Client: Which surface of the target, a YqaJ viral recombinase domain-containing protein from Chryseobacterium, does this nanobody cover?

Target sequence: MLPTYSPTLEETEVFQALDFEGLDNLQEVKTDAQIKREKWEKSRLGIFSGSEIIKLCGYETKSELPDGAYTYISEKVYEIVFGEKYKGDIFESEDILRGRKYELQAVAAVEKETNISFSFTGENQKFFKRGGFGSTPDGLSKMYSLETKCPNFVNHNNFKRMKKGEDLKKIEKKYWLQVQSEMYCTKRDKAIFASFYVNEKTGYTDLFWIIVNKCEKTQEFIQERVNMANIEKRKQVRTYKKPVIID

Starting nanobody: QVQLVESGGGLVQAGGSLRLSCAASGRSSSSYNIGWFRQAQGKEREFVATIHGELGLTYYTNSVKGRFTISRDDATNTVYLQMNSLKPEDTAIYYCAANENEGSRRLRGPSAADYWGQGTQVTVSS

This is the structural model for those sequences.
Amino acid sequence: MLPTYSPTLEETEVFQALDFEGLDNLQEVKTDAQIKREKWEKSRLGIFSGSEIIKLCGYETKSELPDGAYTYISEKVYEIVFGEKYKGDIFESEDILRGRKYELQAVAAVEKETNISFSFTGENQKFFKRGGFGSTPDGLSKMYSLETKCPNFVNHNNFKRMKKGEDLKKIEKKYWLQVQSEMYCTKRDKAIFASFYVNEKTGYTDLFWIIVNKCEKTQEFIQERVNMANIEKRKQVRTYKKPVIID
Amino acid sequence: QVQLVESGGGLVQAGGSLRLSCAASGRSSSSYNIGWFRQAQGKEREFVATIHGELGLTYYTNSVKGRFTISRDDATNTVYLQMNSLKPEDTAIYYCAANENEGSRRLRGPSAADYWGQGTQVTVSS
Repeated sequence: MLPTYSPTLEETEVFQALDFEGLDNLQEVKTDAQIKREKWEKSRLGIFSGSEIIKLCGYETKSELPDGAYTYISEKVYEIVFGEKYKGDIFESEDILRGRKYELQAVAAVEKETNISFSFTGENQKFFKRGGFGSTPDGLSKMYSLETKCPNFVNHNNFKRMKKGEDLKKIEKKYWLQVQSEMYCTKRDKAIFASFYVNEKTGYTDLFWIIVNKCEKTQEFIQERVNMANIEKRKQVRTYKKPVIID
Repeated sequence: QVQLVESGGGLVQAGGSLRLSCAASGRSSSSYNIGWFRQAQGKEREFVATIHGELGLTYYTNSVKGRFTISRDDATNTVYLQMNSLKPEDTAIYYCAANENEGSRRLRGPSAADYWGQGTQVTVSS
């Protein structure tokens, strides 16, 4: 699609005063946020991510990839072969939409309560690659990676039952794996997992957070599944065309 | 499990100072929120001060802010309560308490405590 830029009336008047080189530059104007988002999305193409790593993991006692892993692998194969993000059926739960809306507020709430300042937040998010996959934490400090969730009340209240970080594995295995992946990819020994509840009707908010320690056994398990998945990914890419090497 | 042993109580004149110690054994004091509660004769046990195990964040009840300081020495596994400008109303049995919390749960009320020390008497004469 040709440029998504839509000049305002004021920009149109400036356009009439510019030469053709100035005209071309105006047609491709992107906000800083759009540039940062595109860079982040490009850096992730064809690479497994910590937020979805549960798709590779299944039960620890099995020696093979779960059946659901092959769908996820196929999505990454598409991204390598065609150079763009795979877009399946577009459905986003209320939890996902709420997370997008309140993520920065959740980060600020953690910063206020812990007195820790986090980098790589919001628009400045960064995809950290290590060991054949990557992770995008919601923030990073000297000592901690940060992962925030903005769940409904029932899920928030369930997270608040945690007494120690290891309880996250029993409460929500997906988030346990994500947080462990984030610590691995960022080379941090500790993470903060935070649940930030917002009642949009009343404006009530509640923050729960807990420190999660690195678990080497879990990280080794993730690495084993990532290695298996990358072997299969590379095999499948070869069946479509000569690959451009993407690591 | 942690064991908590208080020391440093005694008799002091108004305006004076005392330092209470709470020695933690069994596990590192940085693995717990550790705090101080007090109970005056005829009153309920009340929160005084707490220090977060991992982050070292401190919180005080209003009546002691600016006079009392909670601190931790990780090398000796000991939490201190430095009490300055003591008043007769500070007279109480002082208890060290702890809970196992690596997160946002705070040790700010007796029901939040999992472990208690034996108590040490502080008496402030007028």

Consultant: It covers the target strand bearing W209 and I211, along with nearby T114, Y144, K190, K164 and E166. All structures and binding effects here are computed, not measured, and may be mistaken. Numbering is sequential along each chain, without an antibody scheme.

Client: The first trial makes S104->Y and R106->H in the binder's CDR3. S104 rests against target W209 and hydrogen-bonds to its backbone, while R106 grazes target E113. True or false: the pair is predicted to cost binding.

Consultant: True, a great deal is lost. The variant has no reliable placement on the target. Tyrosine may be too large for serine's spot beside the strand, though either substitution could contribute.

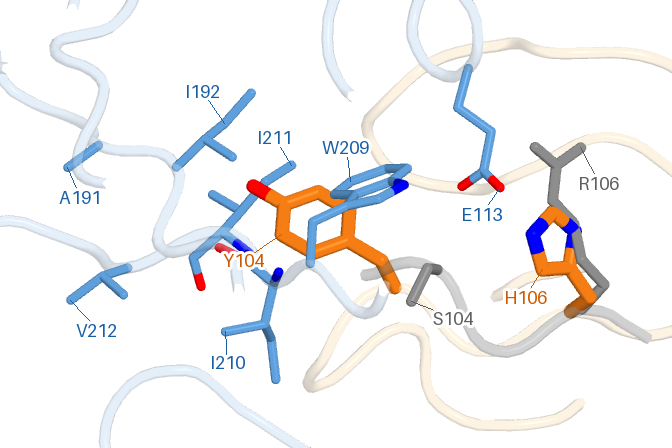
S104->Y and R106->H laid onto the earlier pose near target E113 and W209, with old side chains gray, new ones orange and target residues blue. Throughout, dashed lines are the polar contacts of just the one model drawn; the description keeps to bonds found in a majority of the models.

Client: Binder E102 touches target K164, shares a backbone hydrogen bond with I211 and lies near E166. Up, down or flat: where does E102->Q send predicted binding?

Consultant: Up, making this the running best. Q102 only brushes target K163, W209, I210 and I211, while binder S104 gains contact with target F208. The neutral amide probably relieves repulsion from the target's E166.

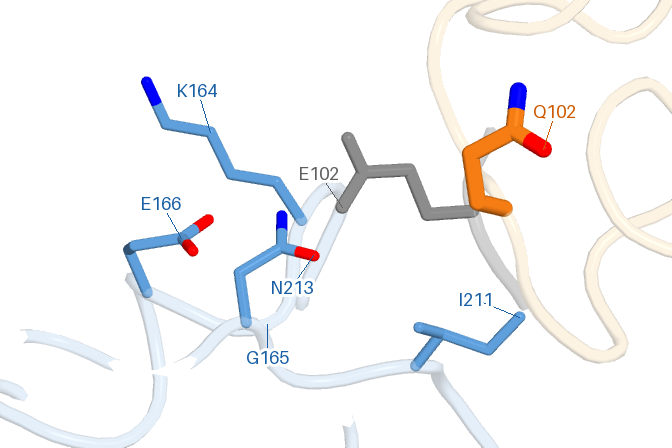
E102->Q beside target K164, E166 and I211.

Client: Binder R108, in CDR3, has no lasting target contact. Is R108->T likely to make the binder stickier?

Consultant: Yes, it is predicted to be stickier, and the substitution is carried forward. Threonine has no lasting contact either, so the interface contacts don't explain the gain.

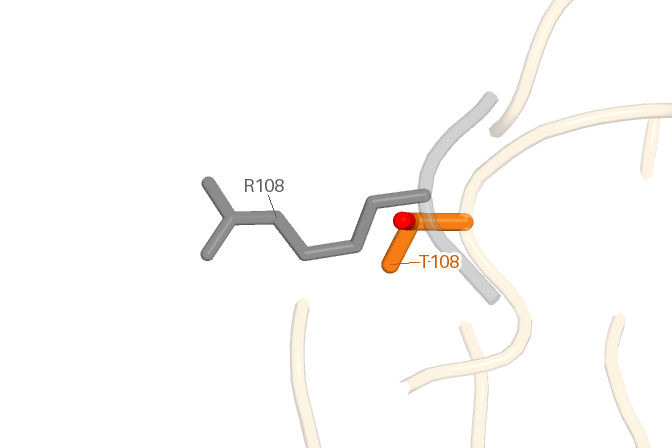
R108->T, with no target residue close enough to draw.

Client: Binder S104 lies against target F208 and W209, and R105 hydrogen-bonds to the backbone of target K160. Would S104->W with R105->Y bind any differently from the running best?

Consultant: Yes, far more weakly in the prediction, and no convincing complex emerges. Two aromatic rings may crowd the loop away from the strand, but their effects can't be separated.

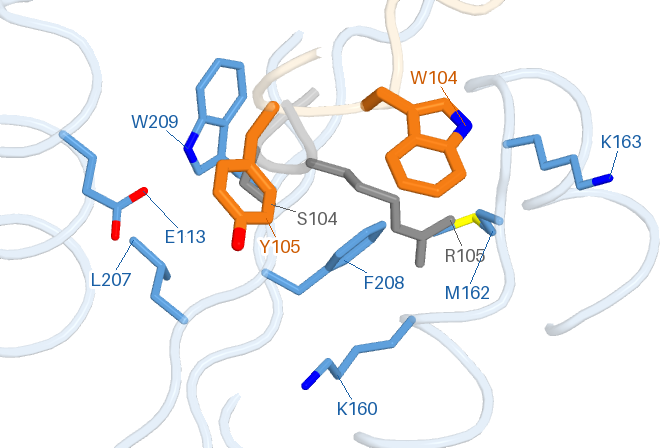
S104->W and R105->Y laid onto the earlier pose near target K160, F208 and W209.

Client: Binder G103 lightly touches target W209 and I210. Would G103->R disrupt binding?

Consultant: Yes, predicted binding is severely disrupted, leaving the binder's position uncertain. Glycine has no side chain and allows unusual backbone angles, so arginine plausibly lacks room or distorts the loop.

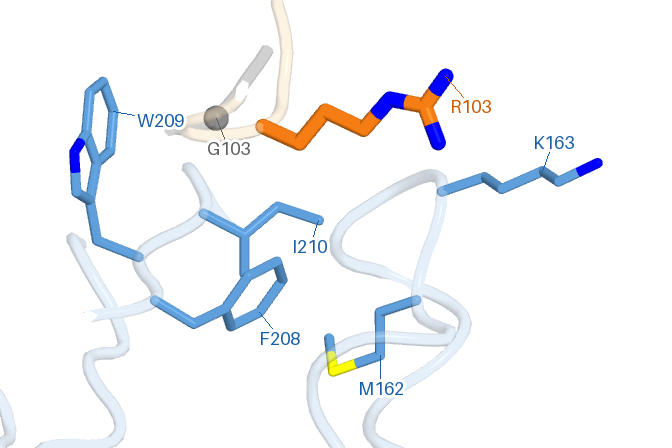
G103->R near target F208, W209 and I210.

Client: In CDR2, L55 nestles against target T114, Y144 and W209, while CDR3's S104 bonds to that tryptophan's backbone. Summarise the binding consequence of L55->G with S104->T.

Consultant: Greatly reduced predicted binding, without a dependable pose. Glycine would give up a hydrophobic contact, and threonine's extra methyl may crowd the strand. Either could be responsible.

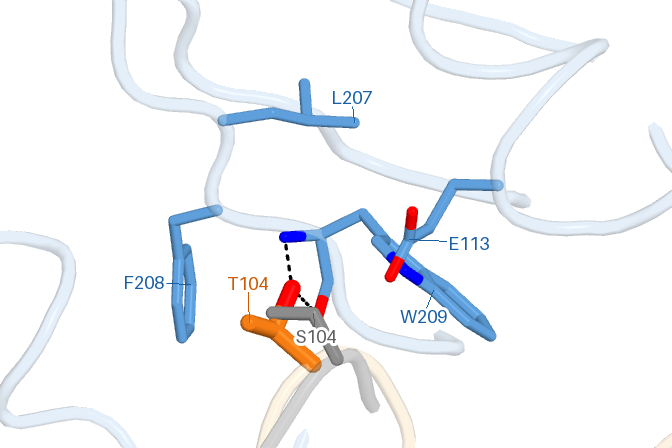
S104->T near target L207, F208 and W209.

Client: In the running best, Q102 now leans on target I211 and pairs with its backbone. True or false: reverting with Q102->E would cost binding.

Consultant: True, binding is predicted to fall. E102 bonds to the backbone of target K163 instead, and binder N101 loses its packing against that lysine. This again suggests that a negative charge is unwelcome at this position.

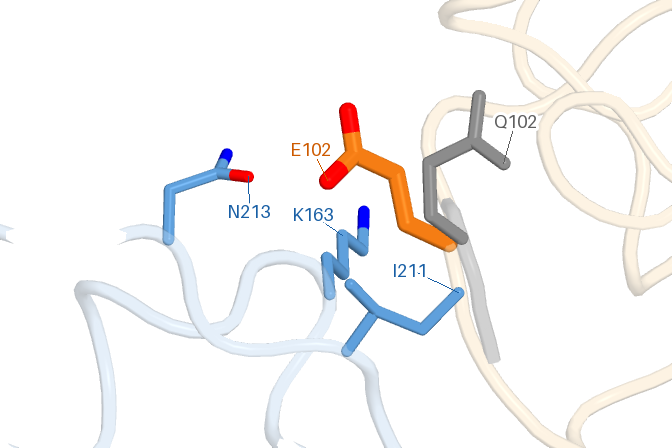
Q102->E beside target K163, I211 and N213.

Client: S104->V alone replaces the binder serine that touches target F208 and bonds to W209. Is binding up, down or flat?

Consultant: Sharply down in the prediction, with no trustworthy bound arrangement. Valine is branched and has no hydroxyl, so the lost hydrogen bond, the added bulk or both probably matter. Here a substitution at 104 is enough by itself.

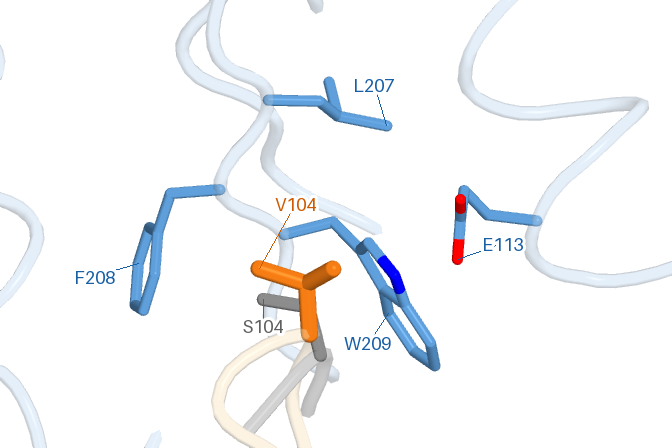
S104->V near target E113, F208 and W209.

Client: Binder R106 has no steady partner on the target at this stage. Is R106->Y likely to make the binder stickier?

Consultant: No, it is expected to be less sticky. Tyrosine merely skims target E113 and W209, and those faint contacts don't account for the decline.

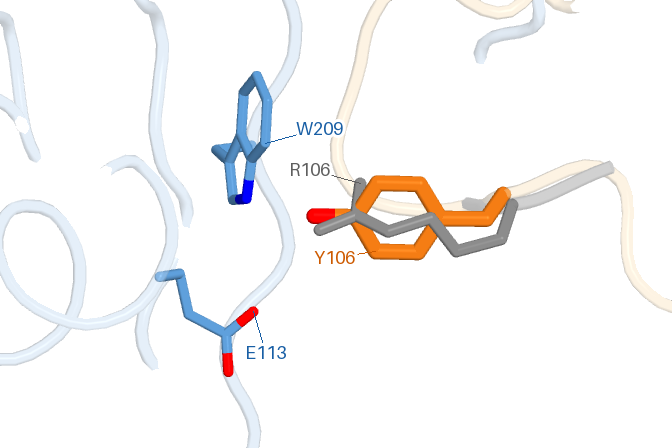
R106->Y near target E113 and W209.

Client: Binder R105 hydrogen-bonds to target K160's backbone. Would R105->K bind any differently from the running best?

Consultant: No, essentially no differently as modelled, so arginine stays. Lysine keeps the bond and adds contact with target F208. Both side chains are long, positive hydrogen-bond donors, which may make them interchangeable here.

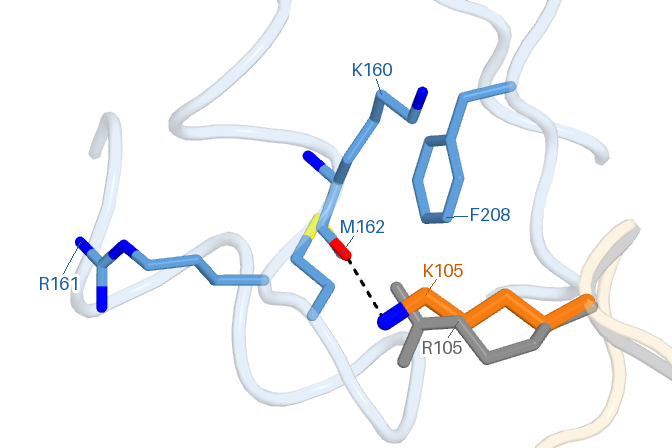
R105->K beside target K160 and F208.

Client: Binder E100 grazes target K163 and K164, and binder N101 rests on K163. Would E100->H with N101->R disrupt binding?

Consultant: Yes, heavy disruption is predicted. H100 has no stable contact, and R101 lies against target K163, positive beside positive. The binder shifts, and its E54 loses packing with target Y144. Repulsion is a plausible cause, though removing the acid at 100 may also matter.

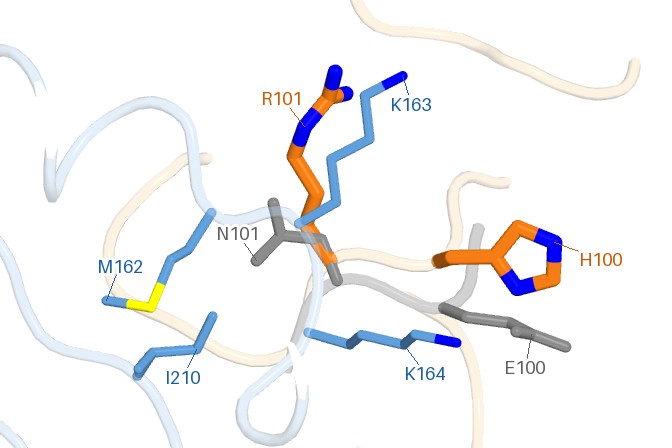
E100->H and N101->R near target K163 and K164.

Client: Neither N99 nor A112, both in CDR3, touches the target consistently. Summarise the consequence of N99->D with A112->D.

Consultant: Enhanced predicted binding, and both join the running best. Neither aspartate makes a steady contact, and binder R105 loses its bond to target K160, so contacts offer no explanation. Longer-range attraction to the target's lysines is one possibility.

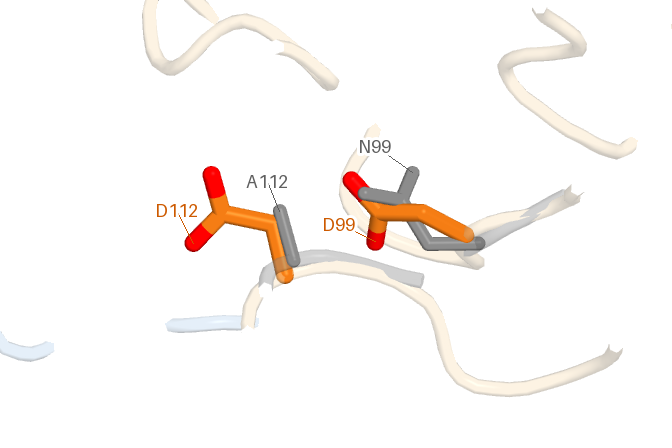
N99->D and A112->D, with no target residue near enough to show.

Client: H52, in CDR2, sits against target W209, while binder N101 touches target K163 and now bonds to its backbone. True or false: H52->Y with N101->D would cost binding.

Consultant: True, modelled binding is weaker. Both new residues keep the packing, but D101 lacks the hydrogen bond. Binder Q102 leaves target I211 for the backbone of K163, and binder E54 loses packing with target Y144. That rearrangement may be the cost, though neither substitution can be singled out.

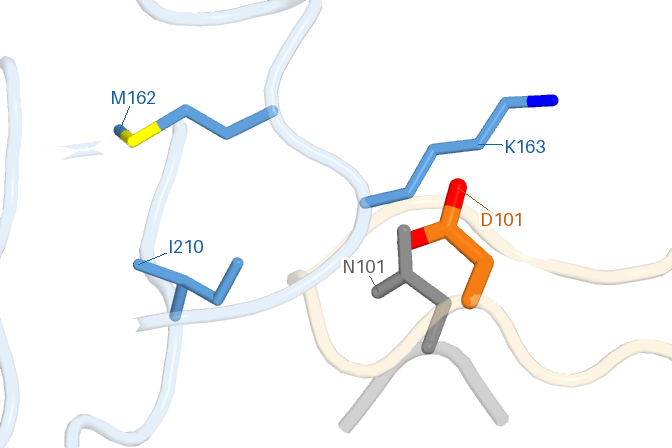
N101->D near target M162, K163 and I210.

Client: Binder E100 just brushes target K163, and L107, also in CDR3, has no regular contact. Up, down or flat for E100->D with L107->F?

Consultant: Up in the prediction, and both are kept. D100 forms a salt bridge with target K164, while F107 finds no steady partner. Binder L57 gains contact with target W209. Binder Q102 adds a backbone bond to target K163 and trades packing on I211 for K164, and binder S104 loses contact with target F208. The shorter acid may place its charge better, although F107 could help by shaping the loop.

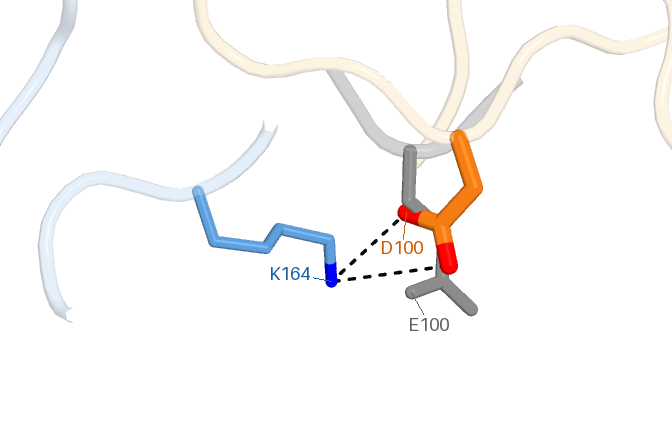
E100->D beside target K164.

Client: Binder L55 now lies against target T114, I116, Y144 and W209, and binder S104 still touches W209 and bonds to its backbone. Is L55->F with S104->A likely to make the binder stickier?

Consultant: No, it is predicted to be far less sticky, with no credible placement on the target. Alanine is small but lacks serine's hydrogen-bonding hydroxyl, and phenylalanine may be too bulky for the leucine's niche. Either or both could account for the loss.

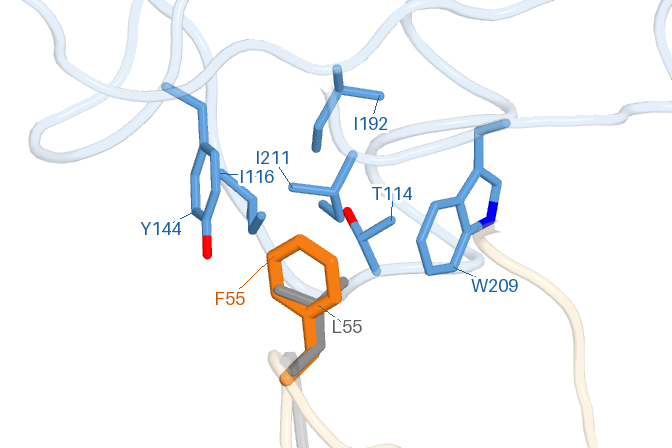
L55->F laid onto the earlier pose near target T114, I116, Y144 and W209.

Client: Which design is best overall?

Consultant: The one carrying N99->D, E100->D, E102->Q, L107->F, R108->T and A112->D. It is predicted to bind far better than the start, with a confidently modelled interface.

Its sequence: QVQLVESGGGLVQAGGSLRLSCAASGRSSSSYNIGWFRQAQGKEREFVATIHGELGLTYYTNSVKGRFTISRDDATNTVYLQMNSLKPEDTAIYYCAADDNQGSRRFTGPSDADYWGQGTQVTVSS

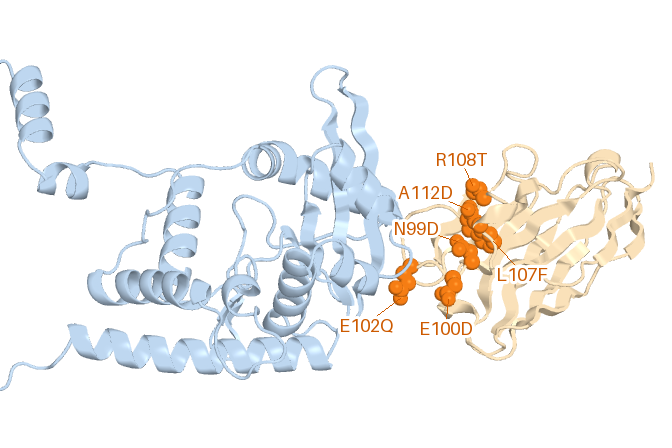
The whole final complex, with the target pale blue, the binder pale orange and side chains that differ from the start as orange spheres.

Client: What does this target want from a binder?

Consultant: The predictions favor a CDR3 that pairs with the target's backbone, S104 with W209 and Q102 with K163 and I211. On the binder, they favor glycine at 103, serine at 104 and a neutral amide over an acid at 102. Facing the target's lysines, the best design has N101 against K163 and D100 bridging to K164, while either arginine or lysine serves at binder position 105.

In CDR2, H52, L55 and L57 together cover the target patch of T114, I116, Y144 and W209, and binder E54 bonds to target Y144 and K190. That argues for keeping the ring, the leucines and the acid, though none is changed on its own.

The predictions disfavor bulk at binder positions 103 and 104, tyrosine at 106 and, less certainly, positive charge at 101. Every variant lacking S104 fares far worse, even one with alanine, although that one also changes L55.